The target was a thioredoxin family protein from Clostridium.

Target sequence: MMMKITASKEVENLINNEPISIVYFTGTTCMACDVIKEKVSEIIKGYPKVKMGIINGEEEVKLAADYSVFSLPLLILYVDGKESFRASRNFSVLEFTEILDRYYTMMEL

Starting nanobody, numbered sequentially: QVQLQESGGGLVQPGGSLRLSCAASGRTDNIISSSWFRQAPGKEREFVAVALWSVPLTFYADSVQGRFTVSRDDAKNTVYLQMNSLKPEDTAVYYCAIRRLDSSGRVTQYWGQGTQVTVSS

Predicted complex (target, then binder):
């Protein structure tokens, strides 16, 4: 499930209330950003208990800075409220999926 | 599209060893991970081990850490679970599972039918 996020409280709620969550910072001038978003969206359908929040990092500059996001796109994986993995524009869909799968499988979700 | 068949279960004394096999057939490209689960009578199925496919990383449940080892033989499309220092608490039906990423970006999990392991004196 994907949701648009514009406030710090929404990010905190996502990270802390979900066993596994994804925070994805996007930009409007990046062609790869939409491709990555769509690939991740399809992947998480196979992991139904994973939630994803999408933040426009060009509009939410302070929020991006608060999460140490200094280039777009950036994908961050949180497990039990802690950052487990982050990936920039050199994003490997397979590597990300394997990392997600490890936690999802171990947590028996 | 993927069929999994476990084998190698049986009766063994405490402290003994068994090696389980999980033979995969069908569409075995783009595997994300292989995993083992077990279910004892009257209990919920529980995680035993997971091995990531493209990187050599394996993770275990605390209850089996140091006693169980996952390995694989890519030529045979077979995953193994080596179980050493077996305890009565390890008695369960053991299930092999894999997750596969297809060309449409969908992730599907496949299960074997299970193999019984009984640890009893």
């Amino acid at each position: 499930m994907m949701m648009k996020i514009t406030a710090s409280k929404e990010v905190e709620n996502l990270i802390n209330n979900e066993p596994i969550s994804i925070v994805y910072f996007t930009g409007t001038t990046c062609m790869a950003c939409d491709v990555i978003k769509e690939k991740v969206s399809e992947i998480i359908k196979g992991y139904p208990k994973v939630k994803m929040g999408i933040i426009n990092g060009e509009e939410e500059v302070k929020l991006a800075a608060d999460y140490s996001v200094f280039s777009l796109p950036l994908l961050i994986l949180y497990v039990d409220g802690k950052e487990s993995f982050r990936a920039s524009r050199n994003f490997s869909v397979l590597e990300f999926t394997e990392i997600l799968d490890r936690y999802y499988t171990m947590m028996e979700l | 599209q993927v069929q999994l068949q476990e084998s190698g279960g049986g009766l063994v004394q405490p402290g003994g060893s068994l090696r389980l096999s999980c033979a995969a057939s069908g569409r075995t490209d783009n595997i994300i991970s292989s995993s083992w689960f077990r279910q004892a009578p009257g209990k919920e199925r529980e995680f035993v081990a997971v091995a990531l496919w493209s990187v050599p990383l394996t993770f275990y449940a605390d209850s089996v850490q140091g006693r169980f080892t996952v390995s694989r033989d890519d030529a045979k499309n077979t995953v193994y679970l080596q179980m050493n220092s077996l305890k009565p608490e390890d008695t369960a039906v053991y299930y092999c599972a894999i997750r596969r990423l297809d060309s449409s970006g969908r992730v599907t999990q496949y299960w074997g039918q299970g193999t019984q392991v009984t640890v009893s004196s």

All structures and binding outcomes here were computed, not measured.

## Trial 1: I32L, S54N

Predicted binding with I32L and S54N worsened sharply. In the starting binder, CDR1's Ile32 lay against the target's Thr97, Glu98 and Asp101, while CDR2's Ser54 hydrogen-bonded to Glu98 through both backbone and side chain. The variant could not be placed reliably on the target. Altered branching at 32 or extra bulk at 54 may have spoiled the fit, but the swaps were not tested separately.

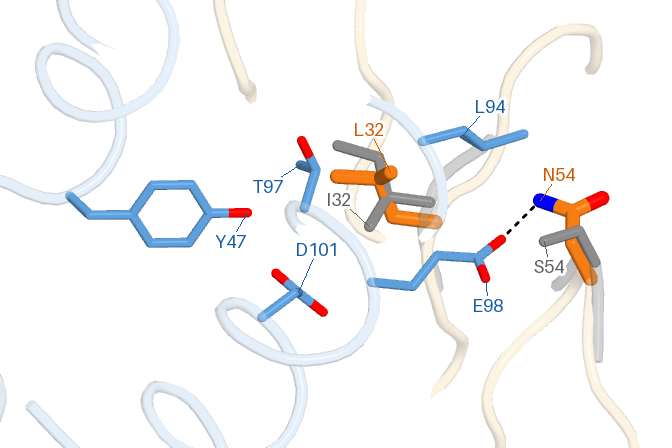
I32L and S54N near target Thr97, Glu98 and Asp101, with old side chains gray, new ones orange and target residues blue. Throughout, dashed lines are the polar contacts of just the one model drawn; the text counts only contacts that most of the models share.

## Trial 2: L57E

L57E in the binder was expected to raise affinity for the target. Neither leucine nor glutamate at this CDR2 position made a steady contact, so the contacts did not explain the gain. The variant became the incumbent.

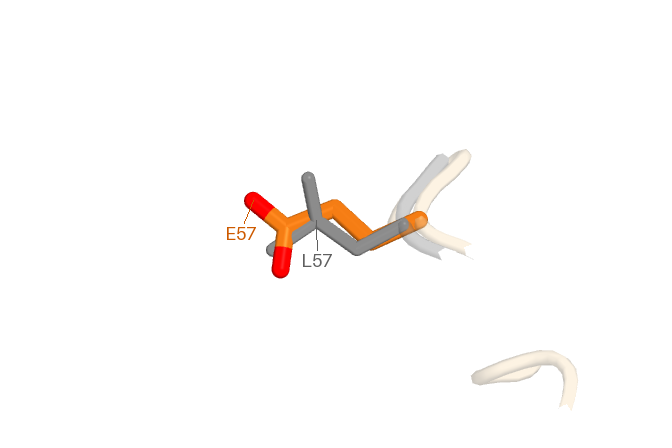
L57E, with no target residue close enough to draw.

## Trial 3: I32N, L52P, G105D

The computed binding verdict on I32N, L52P and G105D was much worse than for the incumbent. The binder's Ile32 and Leu52 had both rested on the target helix around Glu98, with Leu52 reaching Arg102, and its Gly105 in CDR3 had grazed target Glu42 and Ile43. No dependable pose emerged. Making 32 polar, constraining CDR2 with proline and putting an acid near Glu42 were all plausible causes.

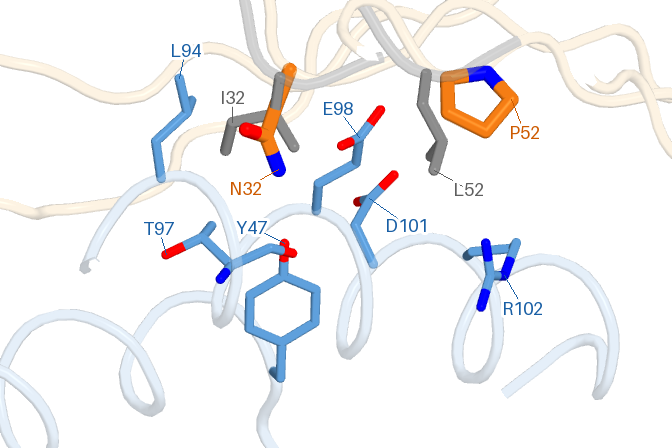
I32N and L52P near target Thr97, Glu98, Asp101 and Arg102.

## Trial 4: V107F

Predicted affinity after V107F stood far below the incumbent's. Val107 in CDR3 had nestled against the target's Ile43 and Tyr47, and this swap alone left the binding position uncertain. Phenylalanine is also hydrophobic, so the trouble was probably size or shape: the patch seemed to suit a compact side chain.

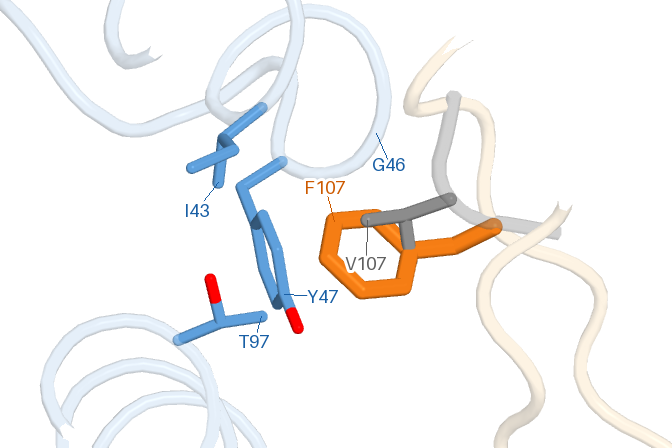
V107F near target Ile43, Gly46 and Tyr47.

## Trial 5: L101I, V107L

L101I and V107L together made modelled binding weaker. In CDR3, Ile101 brushed target Ile43 and Thr97 as leucine had, but no longer Val93. Leu107 kept valine's partners and added target Gly46. Meanwhile, the binder's Arg99 lost its hydrogen bond to target Thr105. A longer residue at 107 may have nudged the loop out of place, though neither swap was isolated.

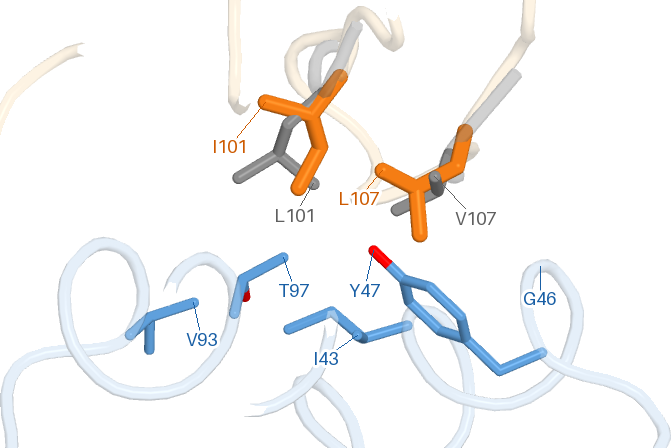
V107L and L101I near target Ile43, Tyr47, Val93 and Thr97.

## Trial 6: S35H, S54Y, G105L

With S35H, S54Y and G105L set against the incumbent, the predicted binding advantage went to the incumbent. CDR1's His35, like serine, only skimmed target Thr105. Tyr54 spread over target Glu98, Asp101 and Arg102, hydrogen-bonding to Asp101 and to the backbone of the other two, and Leu105 reached target Lys39 and Val93. However, the binder's framework residues Phe37 and Phe47 both lost target Thr105, and Phe47 also lost Met106. The new loop contacts apparently did not make up for that.

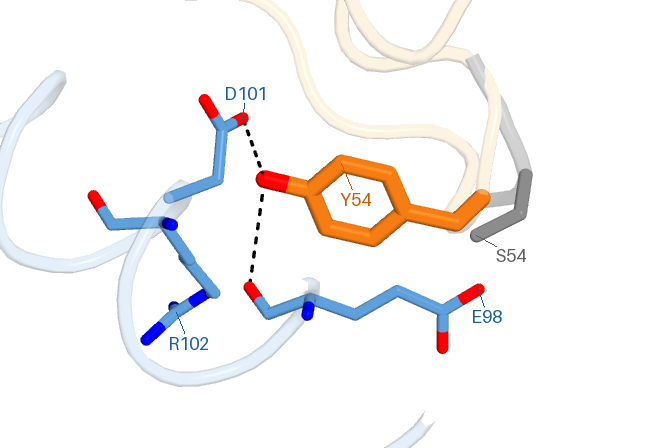
S54Y near target Glu98, Asp101 and Arg102, with the old binder laid onto the new pose.

## Trial 7: I32V, L101G, R106G

Computed binding with I32V, L101G and R106G worsened. Val32 kept isoleucine's partners, Gly101 gave up leucine's light touch on target Ile43, Val93 and Thr97, and CDR3's Gly106 grazed target Glu42 as arginine had. The binder's Arg99 gained packing against target Asp101. Less hydrophobic bulk and a floppier CDR3 could account for the decline.

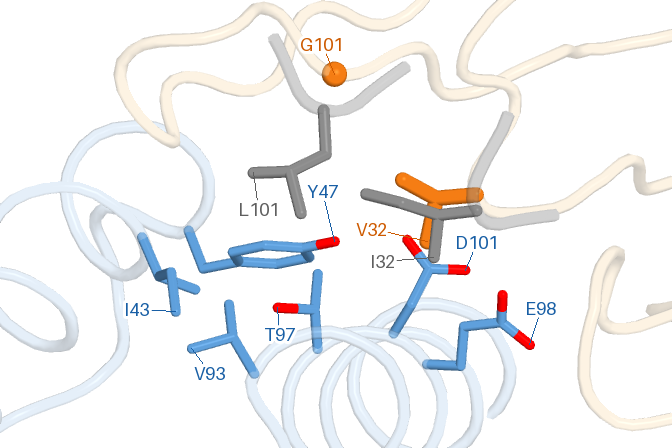
I32V and L101G near target Ile43, Val93, Thr97, Glu98 and Asp101.

## Trial 8: S33Y, F59S, L101K

S33Y, F59S and L101K were expected to lower affinity considerably. In the incumbent, CDR1's Ser33 hydrogen-bonded to target Asp101, and CDR2's Phe59 covered target Arg102 and Met106. The variant had no trustworthy pose. Crowding at 33, loss of the ring at 59 or a charge near target Ile43 and Val93 could each have contributed.

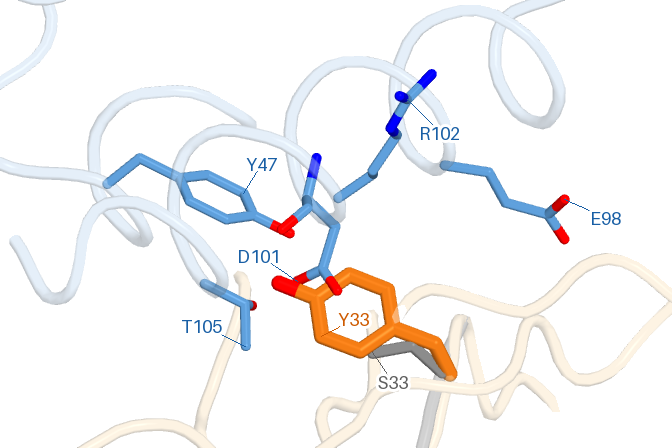
S33Y near target Asp101 and Thr105, with the variant laid onto the earlier design's pose.

## Trial 9: S33D, R99H

For S33D and R99H, the predicted binding verdict was far worse. Both binder positions had engaged target Asp101, Ser33 by a hydrogen bond and CDR3's Arg99 by a salt bridge. Arg99 had also leaned on target Tyr47 and hydrogen-bonded to Thr105. The variant found no convincing placement, plausibly because aspartate would repel Asp101 while the shorter, mostly neutral histidine could not replace arginine.

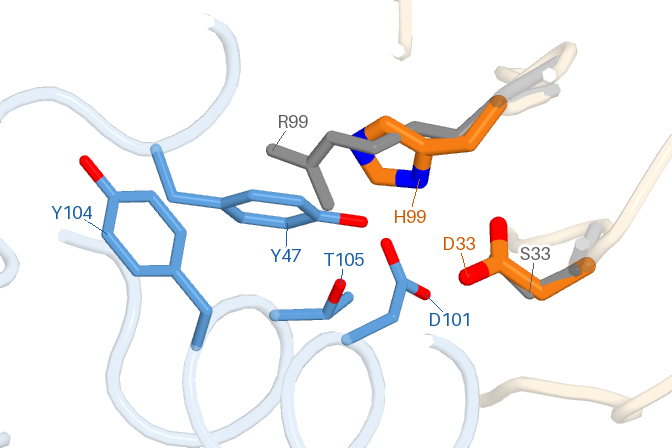
R99H and S33D near target Tyr47, Asp101 and Thr105, with the variant laid onto the earlier design's pose.

## Trial 10: S104H

Modelled affinity after S104H stood about level with the incumbent's. Serine and histidine at this CDR3 position both made only glancing contact with target Glu42, suggesting a rim position with room to spare. The swap was not kept.

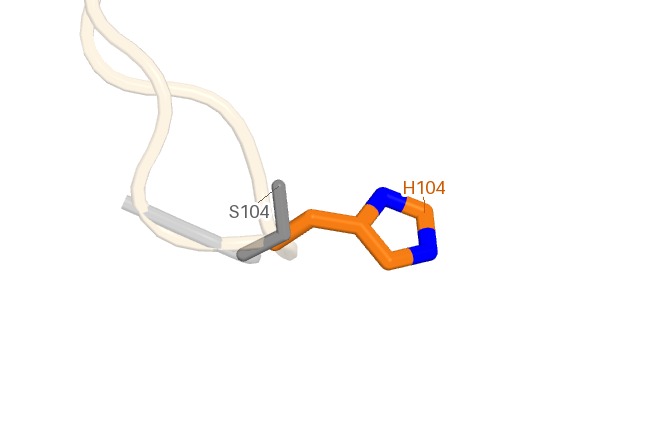
S104H, with no target residue close enough to draw.

## Trial 11: L101I, G105L

L101I and G105L made predicted binding stronger. Ile101 retained light contact with target Ile43, Val93 and Thr97. Where glycine had offered almost nothing, Leu105 lay against target Lys39 and Glu42, whose aliphatic stems can accommodate a hydrophobic neighbour. That packing was a plausible source of the gain, though not isolated. Both swaps had appeared in losing combinations, so their value seemed to depend on the accompanying changes. Both entered the incumbent.

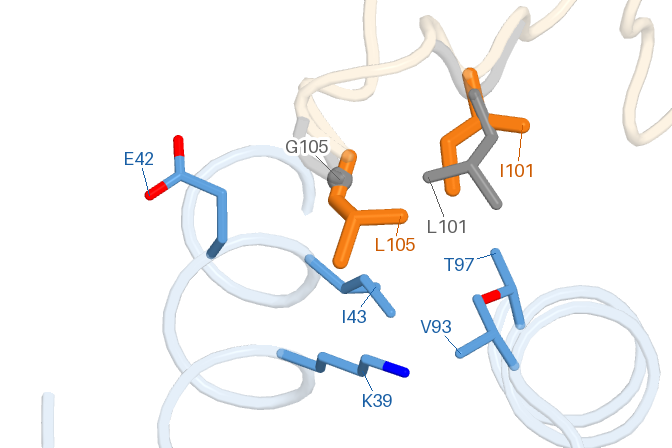
G105L and L101I near target Lys39, Glu42, Ile43 and Val93.

## Trial 12: S54T, V55T, F59Y

S54T, V55T and F59Y roughly tied with the incumbent in computed binding. Thr54 preserved the hydrogen bonds to target Glu98 and the packing on Leu94 that serine now showed. Thr55 made backbone and side-chain hydrogen bonds to Glu98, which valine had only brushed. Tyr59 kept the ring's contacts and added a hydrogen bond to target Arg102. The extra bonds brought no clear benefit, perhaps because they merely replaced bonds to water, and the incumbent stayed.

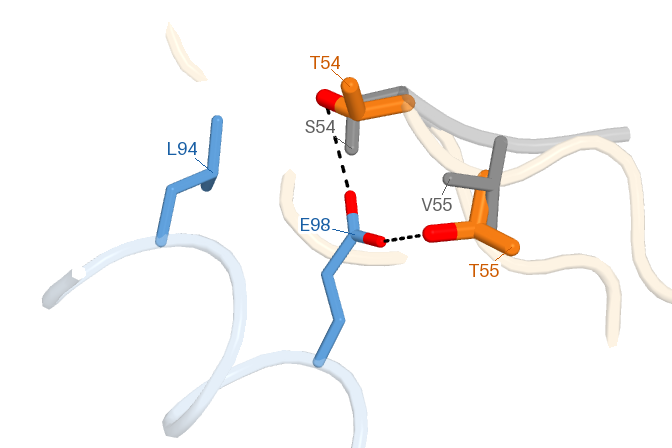
S54T and V55T near target Leu94 and Glu98.

## Trial 13: N30G, V55S, P56G

Predicted binding with N30G, V55S and P56G improved. Binder positions 30 and 56 had no steady target contact before or after. Ser55 bonded to target Glu98 through backbone and side chain, and the binder's Trp53 added a backbone hydrogen bond, while Ser54 lost its side-chain bond. Since Thr55 had made similar bonds without a gain, freeing the CDR2 backbone by replacing proline may have mattered. All three swaps were carried forward, their separate effects unknown.

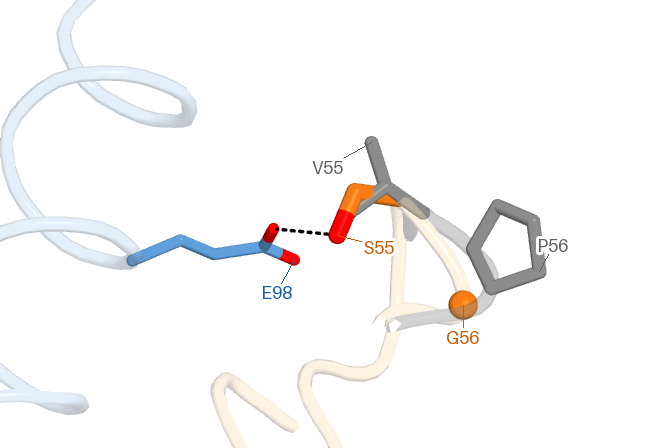
V55S and P56G near target Glu98.

## Trial 14: L52F, R99K

L52F and R99K were expected to reduce affinity greatly. Phe52 added target Asp101 to leucine's contacts. Lys99 kept the salt bridge to Asp101 but lost Tyr47 and Thr105 on the target. The binder's Glu57 gained a salt bridge to target Arg102, and Leu105 reached Ile43. In the framework, though, Phe37 lost target Thr105, and Phe47 lost Met106 and its backbone bond to Glu108. Either lysine's smaller head group or the extra bulk at 52 may have unseated the binder.

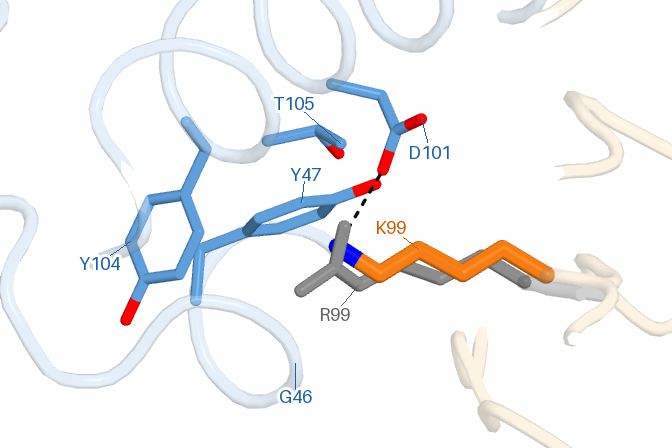
R99K near target Tyr47, Asp101 and Thr105.

## Trial 15: L52Y, V107D

The modelled binding verdict on L52Y and V107D was much worse. The binder's Leu52 had fitted against target Glu98 and Arg102, and Val107 against Ile43 and Tyr47. The variant's pose was unreliable. An acid would be costly to bury on that hydrophobic patch, and tyrosine may have been too large at 52.

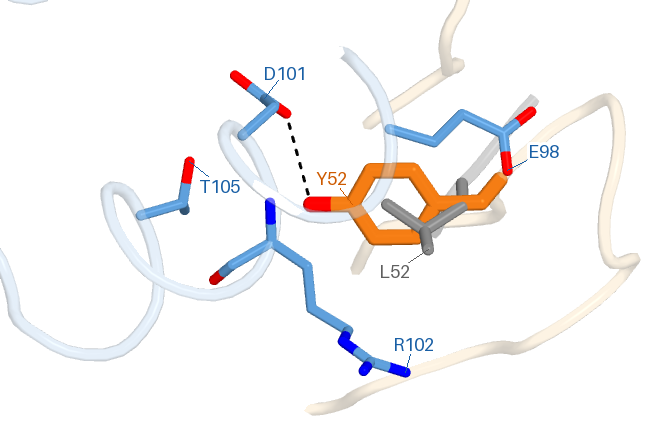
L52Y near target Glu98, Asp101 and Arg102.

## Trial 16: S35E, F59Y, R99P

Predicted affinity after S35E, F59Y and R99P stood far below the incumbent's. The binder adopted a different pose. Glu35 hydrogen-bonded to the backbone of target Met31 and Ala32, Tyr59 sat on target Val35 and Lys39 instead of Arg102 and Met106, and Pro99 merely grazed target Thr29 and Cys30. F59Y had been tolerated in trial 12, so suspicion fell on losing arginine's contacts or adding an acid at 35.

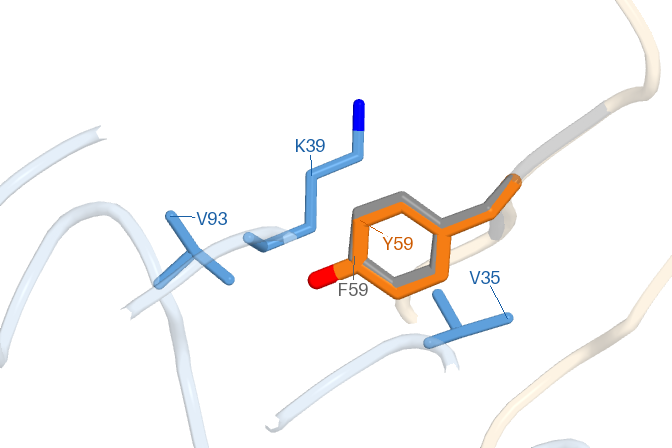
F59Y near target Val35 and Lys39, with the old binder laid onto the new pose.

## The best design

The design from trial 13 was the best overall, carrying N30G, V55S, P56G, L57E, L101I and G105L. Its predicted binding was far better than the starting nanobody's, and its interface was modelled with confidence.

Final sequence: QVQLQESGGGLVQPGGSLRLSCAASGRTDGIISSSWFRQAPGKEREFVAVALWSSGETFYADSVQGRFTVSRDDAKNTVYLQMNSLKPEDTAVYYCAIRRIDSSLRVTQYWGQGTQVTVSS

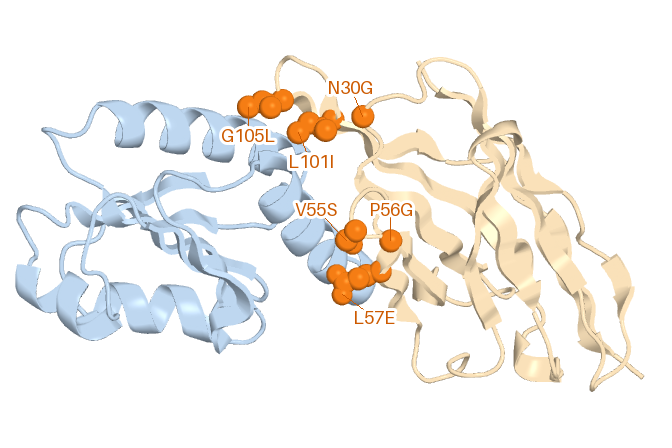
The final complex, with the target pale blue, the binder pale orange and side chains that differ from the start as orange spheres.

## What the target wants

The predictions favored a binder that met target Asp101 with a small hydroxyl at 33 and arginine at 99, which also reached Tyr47 and Thr105. Around these, the binder's Ile32 and Leu52 packed along the same helix, and Phe37, Phe47, Val50 and an aromatic at 59 covered the target's stretch from Arg102 to Glu108. Target Glu98 was best served by backbone hydrogen bonds from binder residues 53 to 55, with small polar side chains at 54 and 55 and glycine at 56. In CDR3, aliphatic residues were favored: compact Val107 on target Ile43 and Tyr47, Ile101 on Ile43, and Leu105 on Lys39 and Glu42. Glutamate at 57 helped without steady contact.

The clearest thing to avoid was a bulky ring at 107. Replacing Ile32, Ser33, Leu52 or Arg99 also accompanied predicted losses, though always alongside other swaps. New contacts did not pay off when the framework phenylalanines lost their hold on target Thr105 and Met106.